# Antibody replacements against an Ada metal-binding domain protein

The target is a bacterial Ada DNA repair metal-binding domain-containing protein.

Target sequence: MSKAWRLVGADGNSYDSDRPGALGGHRRSRIYGRLDCRAALQAIARGGYVKNRVFFLNQTDARAAGYRPCAVCLPQDYARWKMQQDQAAASR

Starting antibody Fv, numbered sequentially along each chain: VH: EVQLVQSGAEVKKPGSSVKVSCKASGYTFTYYTMHWVRQAPGQGLEWIGEIQVDYGKPKYNQKFKDRATLTVDKSTSTAYMELSSLRSEDTAVYYCARLFIIIQGRVENVWGQGTLVTVSS VL: DIQMTQSPSSVSASVGDRVTITCKASQSVLNLLAWYQQKPGKSPKLLIYKLTGLQSGVPSRFSDSGSGTDFTLTISSLQPEDFATYFCQQHYDVPLTFGGGTKVEIK

Co-folded model of the target and the binder:
């Protein structure tokens, strides 16, 4: 079977997959979110987002690649990520 | 392979409640929003609301916010729509749907088979 | 709320006819506009999502035009399997709203 989907792996590098991604991301902002996020779809419709759009198999890969969850469409994951960031900053 | 299978038809009396189930398979249930839409006989489609499965917080069409309750059971990959204080005008086919998943230029829409709810005295 | 005004409400047509259905949104929905076909007793079937184009497996006689507020679905040469009800739907903002539908019937 050909690998038809270009994803970003845990190391941040692109690879070809036989499975589609489950999450979408924006390469410059380093934010990932749901594929059905209306804010992301509006950005795509305006034509400015598409060339920076990447896809991940799961949240584990997105997080390892240095992306953070979208506060709008993944609010619980964002809250947990934010708490981790605040704790890390307090320890410096 | 992605499937949404709904509970069977129901006949209800005015003033009662109905709870329709929607069992999802073939995808990661918690990654997507579930929508609920109804269609009265011979009529158009009407959005009831949506629920982000992982977060569990619904958004409702204002028309239904006082009577509709959307919930999920993550352990069974099942979404629920409950409508209370039923009236005859609530007679409709109720659908669950996973809408507008866009992956690399393709869009996926998956609808349940629909659940007829008949409200009659 | 974004109102979707669809016309006509019904069309009586023959096989081979060109059928045009319009939807107007009360405000811009960009290209976040979908067209569905629905046959009696069945769930809606997505034909076109304006942002991505014609769905796989949908015949090329179905096409769309427009953007923003004014959208058109065209069936270039009506076939027997096309007698159905058609809806537009905006996916720009909640509540998601649908056009009132167009029933395409055999003349």
């Amino acid at each position: 079977m050909s690998k038809a989907w270009r994803l970003v792996g845990a190391d941040g590098n692109s690879y070809d997959s036989d499975r589609p991604g489950a999450l979408g991301g924006h390469r410059r902002s380093r934010i990932y979110g749901r594929l059905d996020c209306r804010a992301a779809l509006q950005a795509i419709a305006r034509g400015g987002y598409v060339k920076n759009r990447v896809f991940f198999l799961n949240q584990t890969d997105a997080r390892a690649a240095g992306y953070r969850p979208c506060a709008v469409c993944l609010p619980q994951d964002y809250a947990r990520w934010k708490m981790q960031q605040d704790q890390a900053a307090a320890s410096r | 392979e992605v499937q949404l299978v709904q509970s069977g038809a129901e006949v209800k009396k005015p003033g009662s409640s109905v709870k329709v189930s929607c069992k999802a398979s073939g995808y990661t249930f918690t990654y997507y929003t579930m929508h609920w839409v109804r269609q009265a006989p011979g009529q158009g489609l009407e959005w009831i609301g949506e629920i982000q499965v992982d977060y569990g917080k619904p958004k409702y069409n204002q028309k239904f916010k006082d009577r509709a309750t959307l919930t999920v059971d993550k352990s069974t990959s099942t979404a629920y729509m409950e409508l209370s204080s039923l009236r005859s005008e609530d007679t409709a086919v109720y659908y669950c749907a996973r809408l507008f998943i866009i992956i690399q230029g393709r869009v996926e829409n998956v609808w349940g088979q629909g659940t007829l709810v008949t409200v009659s005295s | 709320d974004i109102q979707m005004t669809q016309s006509p409400s019904s069309v009586s047509a023959s096989v081979g006819d060109r059928v045009t259905i319009t939807c107007k949104a009360s405000q811009s929905v960009l290209n976040l506009l979908a067209w569905y076909q629905q046959k009696p007793g069945k769930s809606p079937k997505l034909l076109i999502y304006k942002l991505t184009g014609l769905q796989s497996g949908v015949p090329s006689r179905f096409s769309d035009s427009g953007s923003g507020t004014d959208f058109t679905l065209t069936i270039s040469s009506l076939q027997p399997e096309d007698f159905a009800t058609y809806f537009c739907q905006q996916h720009y903002d909640v509540p998601l709203t649908f056009g009132g539908g167009t029933k395409v019937e055999i003349k």

All structures and binding effects described here are computed predictions, and none has been measured experimentally.

## The light-chain contacts and CDR-H3

Trial 1, heavy-chain Q52N with light-chain L30I/Y92F, yields a binder predicted to grip the target about as firmly as the starting design, which stays in place. Light-chain Ile30 still rests against target Ala45 and Arg46 but gives up Gln42. Light-chain Phe92 keeps the tyrosine's packing and backbone hydrogen bond with target Gln42, so neither contact seems to need the hydroxyl. Heavy-chain residue 52 only grazes the target in either form.

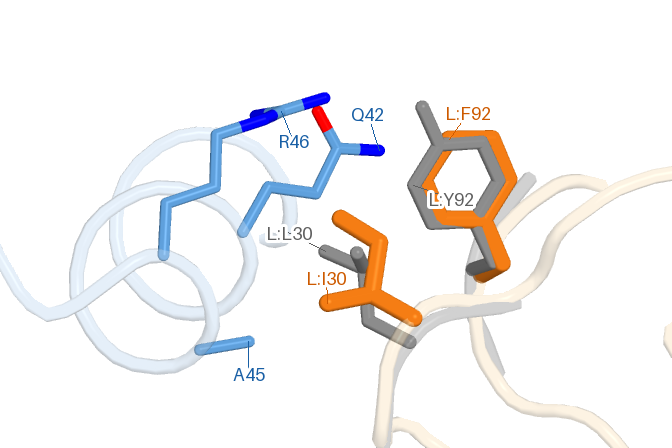
Light-chain Y92F and L30I, with old side chains in gray, new ones in orange, and target Gln42, Ala45 and Arg46 in blue. These views use one predicted model apiece and draw its polar contacts as dashes; the text goes by what most predictions agree on, which may be fewer bonds.

Following heavy-chain I102W and light-chain Y92H in trial 2, predicted binding is essentially unaltered, and neither is kept. Heavy-chain Trp102 reaches beyond target Leu41 to Ile44 and Arg53, with no evident net benefit. Light-chain His92 preserves the contacts with target Gln42, again suggesting that different rings can serve there.

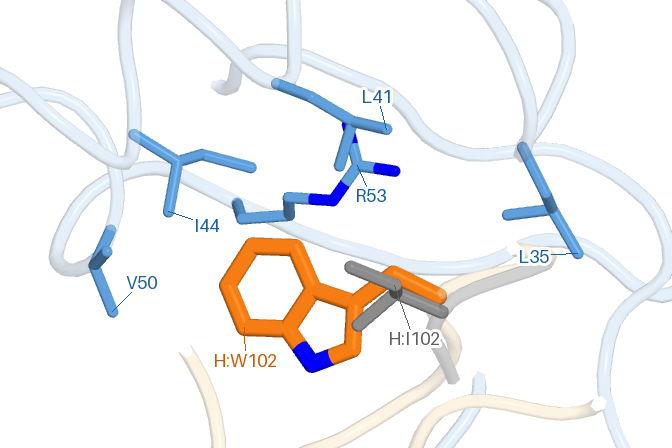
Heavy-chain I102W beside target Leu41, Ile44 and Arg53.

## CDR-H1 and CDR-H3 along target residues 34 to 41

In trial 3 the binder carries heavy-chain Y31W/E50A/I102Y and is predicted to underperform the starting design, so the set is dropped. Heavy-chain Trp31 loses the packing on target Gln59, while heavy-chain Tyr102 adds a backbone hydrogen bond to target Leu35 and contact with Ile44 and Phe55. Alanine removes the salt bridge from heavy-chain Glu50 to target Arg38. That is a plausible cause, even though light-chain Asp93 now pairs with the arginine, but it is not tested alone.

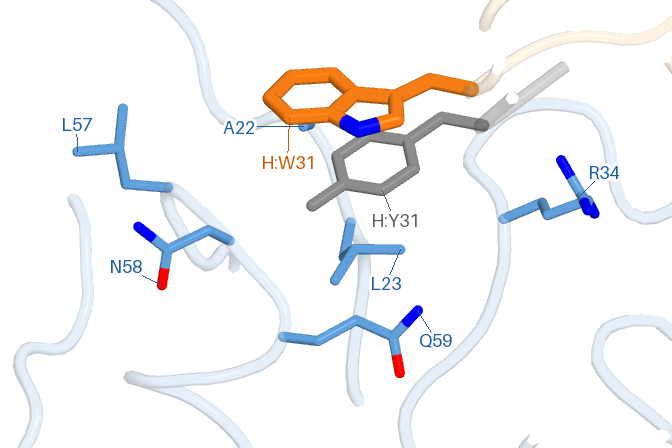
Heavy-chain Y31W near target Ala22, Arg34 and Gln59.

The heavy-chain Y31D/I102L variant of trial 4 is expected to bind better, and it becomes the best design so far. Heavy-chain Asp31 keeps the backbone hydrogen bond to target Arg34 but sheds the ring's contacts with Ala22 and Gln59. Heavy-chain Leu102 retains target Leu41, adds Arg53, and bonds backbone to backbone with Leu35. Leucine branches farther from the main chain than isoleucine, which may let the backbones approach, although both replacements could contribute.

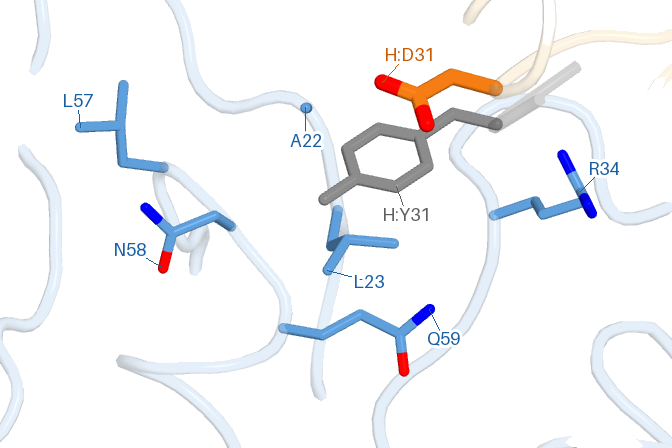
Heavy-chain Y31D near target Ala22, Arg34 and Gln59.

In trial 5, heavy-chain D31Y/I103D appears neutral for predicted binding and is not adopted. The restored heavy-chain Tyr31 lies against target Ala22, Leu23 and Gln59, while heavy-chain Asp103 only brushes target Trp5, where isoleucine packs. Either these changes offset each other or neither side chain matters much.

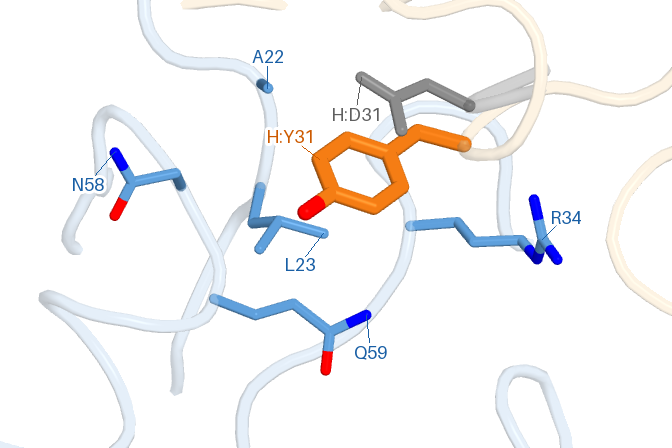
Heavy-chain D31Y with target Ala22, Leu23, Arg34 and Gln59.

## CDR-L1, CDR-L3 and CDR-H2

Trial 6, light-chain L30I/H91N/Y92F, yields a binder modelled to grip more firmly than the best design so far, and all three replacements carry forward. Light-chain Ile30 and Phe92 behave as in trial 1. The smaller light-chain Asn91 eases off target Arg38, where histidine packs. Elsewhere, heavy-chain Gln52 gains a hydrogen bond to the target Cys73 backbone, and heavy-chain Ile103 leaves target Trp5. The contrast with trial 1 hints at H91N, but the heavy chains differ too.

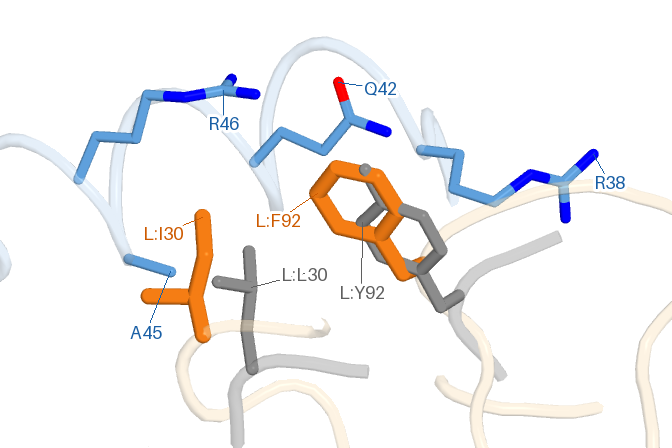
Light-chain L30I and Y92F facing target Arg38, Gln42, Ala45 and Arg46.

Following heavy-chain Q52N/D54L and light-chain L54P in trial 7, predicted binding is enhanced, making this the best design so far. Heavy-chain Asn52 keeps the bond to target Cys73. Heavy-chain Leu54 gives up a salt bridge with target Arg34, but it also removes a negative charge that sits near target Asp77 in the starting design. That may help the neighbouring loops settle: heavy-chain Tyr32 gains a backbone hydrogen bond to target Arg34, and heavy-chain Tyr55 bonds to the target Leu74 backbone. Light-chain residue 54 has no lasting contact in either form, so its role is unexplained.

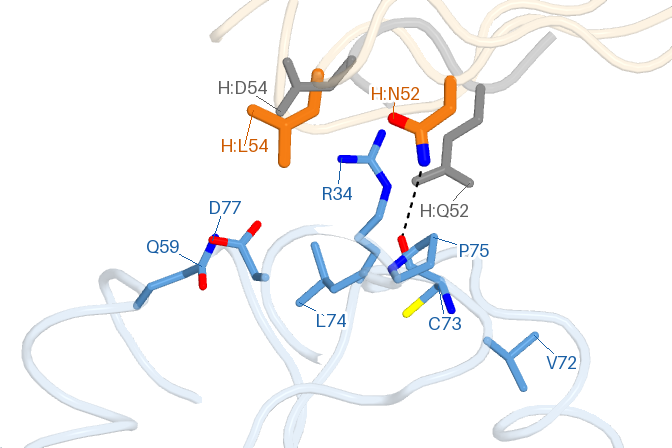
Heavy-chain Q52N and D54L among target Arg34, Cys73, Leu74 and Asp77.

## CDR-H2 and the surrounding loops

In trial 8 the binder carries heavy-chain N52G/L102V/Q104R and is predicted to fall far short of the best design so far, so it is discarded. Each replacement loses a hydrogen bond to the target backbone: glycine at Cys73, valine at Leu35 and arginine at Arg6. Packing on target Leu41 and Phe55 survives, which suggests that it cannot make up for the missing polar contacts. Valine, like isoleucine, branches next to the main chain.

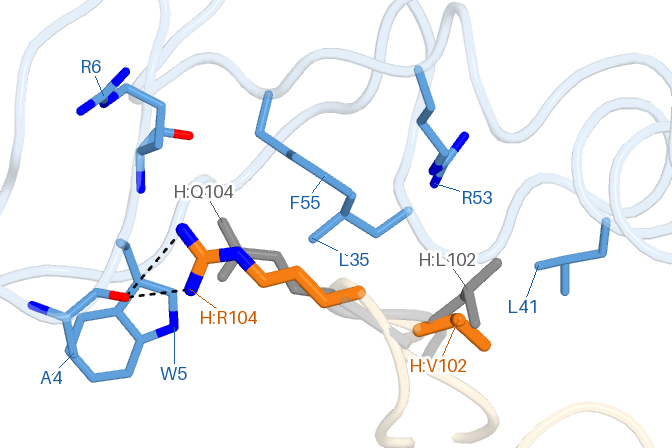
Heavy-chain L102V and Q104R with target Arg6, Leu35, Leu41 and Phe55.

The trial 9 variant, heavy-chain V53Y with light-chain L51Y/D93N, is expected to be much less able to bind and is set aside. The direct contacts explain little. Light-chain Tyr51 meets target Ile44 and Ala45 as leucine does, and the other two positions are marginal before and after. However, heavy-chain Thr30, Asn52 and Tyr55 lose hydrogen bonds to target Arg34, Cys73 and Leu74, respectively, so the added bulk may shift the fit.

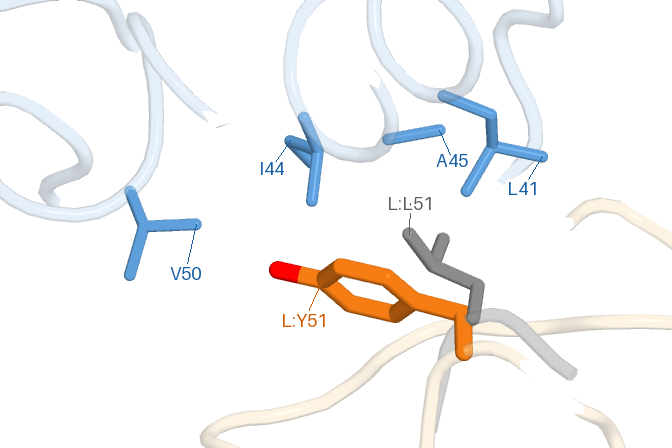
Light-chain L51Y beside target Leu41, Ile44 and Ala45.

In trial 10, heavy-chain D31G/Y55F with light-chain L96Y appears to compromise predicted binding severely and is rejected. The variant cannot be placed reliably on the target, so only the old contacts offer clues. Heavy-chain Tyr55 hydrogen-bonds to target Leu74 and Asp77, and phenylalanine lacks its hydroxyl. Glycine could also loosen CDR-H1, and light-chain Tyr96 could crowd target Arg38.

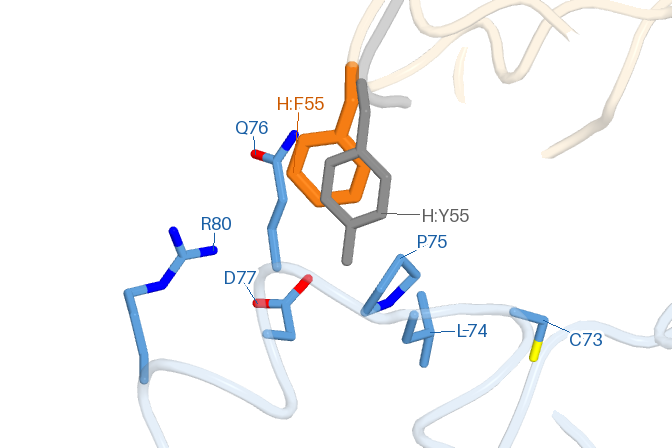
Heavy-chain Y55F, overlaid on the earlier design's pose, with target Leu74, Pro75, Gln76 and Asp77.

Trial 11, heavy-chain Y55H/L102Y, yields a binder computed to hold the target less firmly, and the trial 7 design stands. Heavy-chain His55 still lies on target Pro75 and Gln76 and hydrogen-bonds to Gln76, but it loses Leu74 and Asp77, probably because it is shorter. Heavy-chain Tyr102 keeps target Leu35 and Leu41 while trading a bond to Arg53 for packing on Ile44 and Phe55. As in trial 3, the bond to target Leu35 does not guarantee a good outcome.

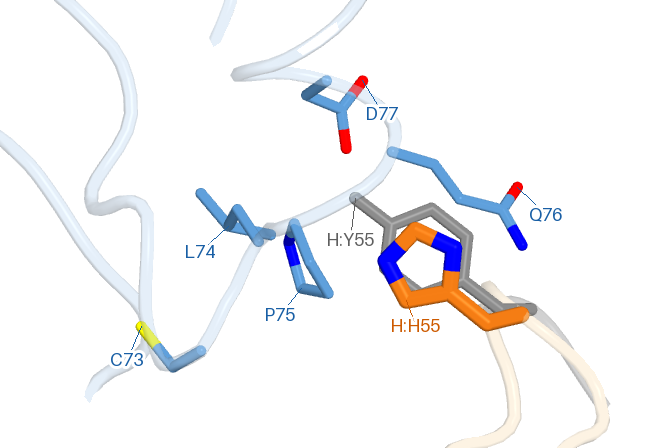
Heavy-chain Y55H against target Leu74, Pro75, Gln76 and Asp77.

## Around target Leu35 and the adjoining helix

Following heavy-chain D31P/Y32R in trial 12, predicted binding is sharply reduced, and the pair is dropped. No trustworthy model of the complex emerges. In the best design so far, both heavy-chain positions bond through their backbones to target Arg34, and the tyrosine leans on target Leu35. Proline may distort that backbone, while arginine would bring a positive charge close to target Arg34.

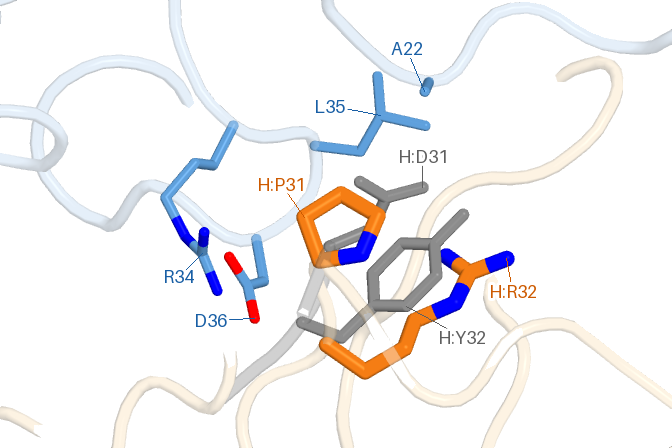
Heavy-chain Y32R and D31P, overlaid on the earlier design's pose, near target Arg34, Leu35 and Asp36.

In trial 13 the binder carries heavy-chain L102I and light-chain L51W and is predicted to underperform the best design so far, so neither is kept. Heavy-chain Ile102 loses leucine's hydrogen bonds to target Leu35 and Arg53 and only skims Leu41. This fits the branching argument from trials 4 and 8. Light-chain Trp51 may share the blame, since it keeps target Ile44 but loses Ala45.

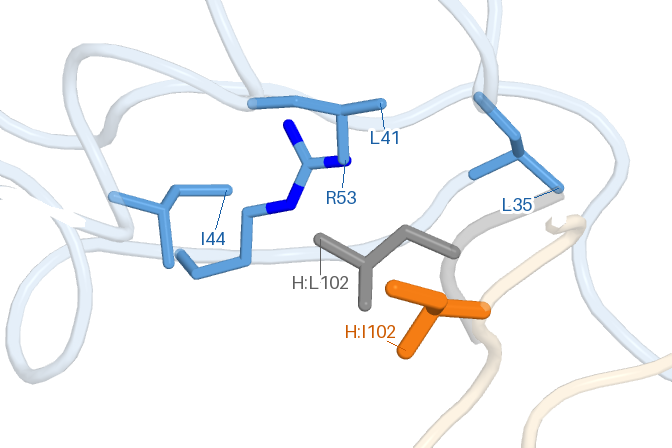
Heavy-chain L102I with target Leu35, Leu41, Ile44 and Arg53.

## CDR-H2, the light-chain face and CDR-H3

The trial 14 variant, heavy-chain Y55S with light-chain L32Q/V94E, is expected to bind far less well and is discarded. Its position on the target is uncertain, so the new contacts are unknown. Serine removes the ring that covers target Leu74, Pro75 and Gln76. Glutamine puts a polar group where light-chain Leu32 meets target Leu41, Gln42 and Ala45. Either could be costly, and any attraction between light-chain Glu94 and target Arg38 apparently fails to compensate.

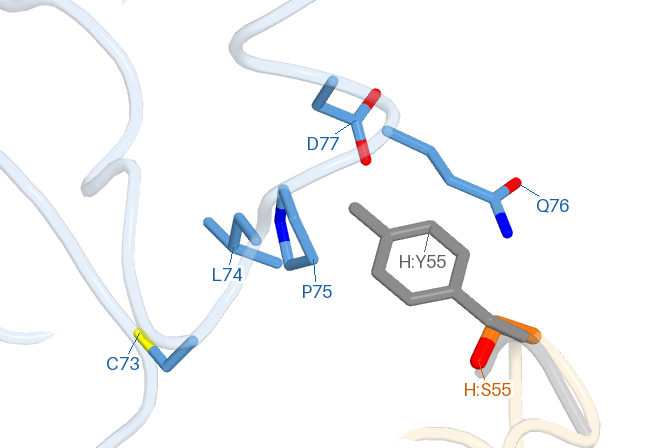
Heavy-chain Y55S, overlaid on the earlier design's pose, with target Leu74, Pro75, Gln76 and Asp77.

In trial 15, heavy-chain K57T/I101V appears to boost predicted binding, and both replacements are kept. Heavy-chain Thr57 lightly touches target Gln76, whereas lysine has no stable partner. Heavy-chain Val101 stays on target Leu35 but no longer presses on Asp36. Trimming a nonpolar group beside that carboxylate might help, though the contacts do not clearly explain the gain.

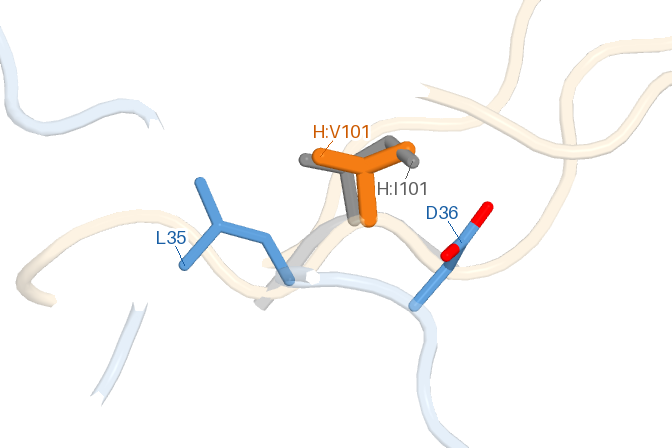
Heavy-chain I101V next to target Leu35 and Asp36.

## The whole interface

The trial 15 design is the best overall, with predicted binding far better than at the start. It carries heavy-chain Y31D/Q52N/D54L/K57T/I101V/I102L and light-chain L30I/L54P/H91N/Y92F.

Final sequence: VH: EVQLVQSGAEVKKPGSSVKVSCKASGYTFTDYTMHWVRQAPGQGLEWIGEINVLYGTPKYNQKFKDRATLTVDKSTSTAYMELSSLRSEDTAVYYCARLFVLIQGRVENVWGQGTLVTVSS VL: DIQMTQSPSSVSASVGDRVTITCKASQSVINLLAWYQQKPGKSPKLLIYKLTGPQSGVPSRFSDSGSGTDFTLTISSLQPEDFATYFCQQNFDVPLTFGGGTKVEIK

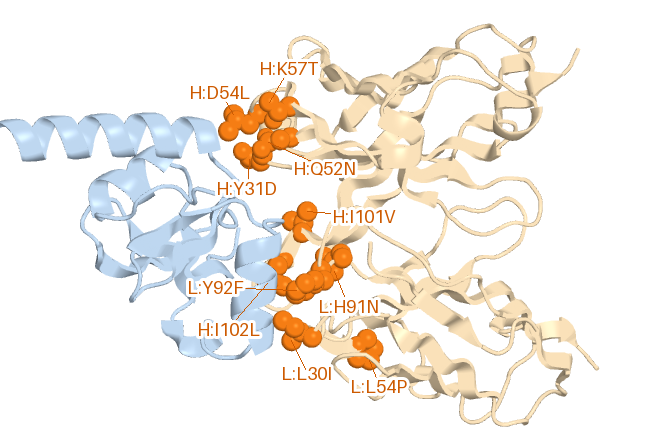
The final complex, with the target in pale blue, the binder in pale orange, and side chains that differ from the start as orange spheres.

The predictions favor a binder that hydrogen-bonds closely along the target's loops, although every trial combines replacements, so single-position preferences remain inferences. Heavy-chain residues 30 to 33 offer their backbones to target Arg34 and Asp36. Compact heavy-chain Val101 and Leu102 cover target Leu35 and Leu41, with the leucine also pairing backbones. Amide side chains at heavy-chain 52 and 104 reach the backbones of target Cys73 and Arg6. Heavy-chain Tyr55 supplies both a ring and a hydroxyl for target residues 74 to 77, and acidic heavy-chain Glu50 pairs with target Arg38.

Along the target helix from Leu41 to Arg46, the models favor medium aliphatic side chains at light-chain 30, 32 and 51, with a ring at light-chain 92. They disfavor variants that replace heavy-chain Tyr55 or Glu50, put valine or isoleucine at heavy-chain 102, or put glycine or proline at heavy-chain 31. Extra aromatic bulk at heavy-chain 53 or 102, or at light-chain 51, brings no predicted gain in any combination tried.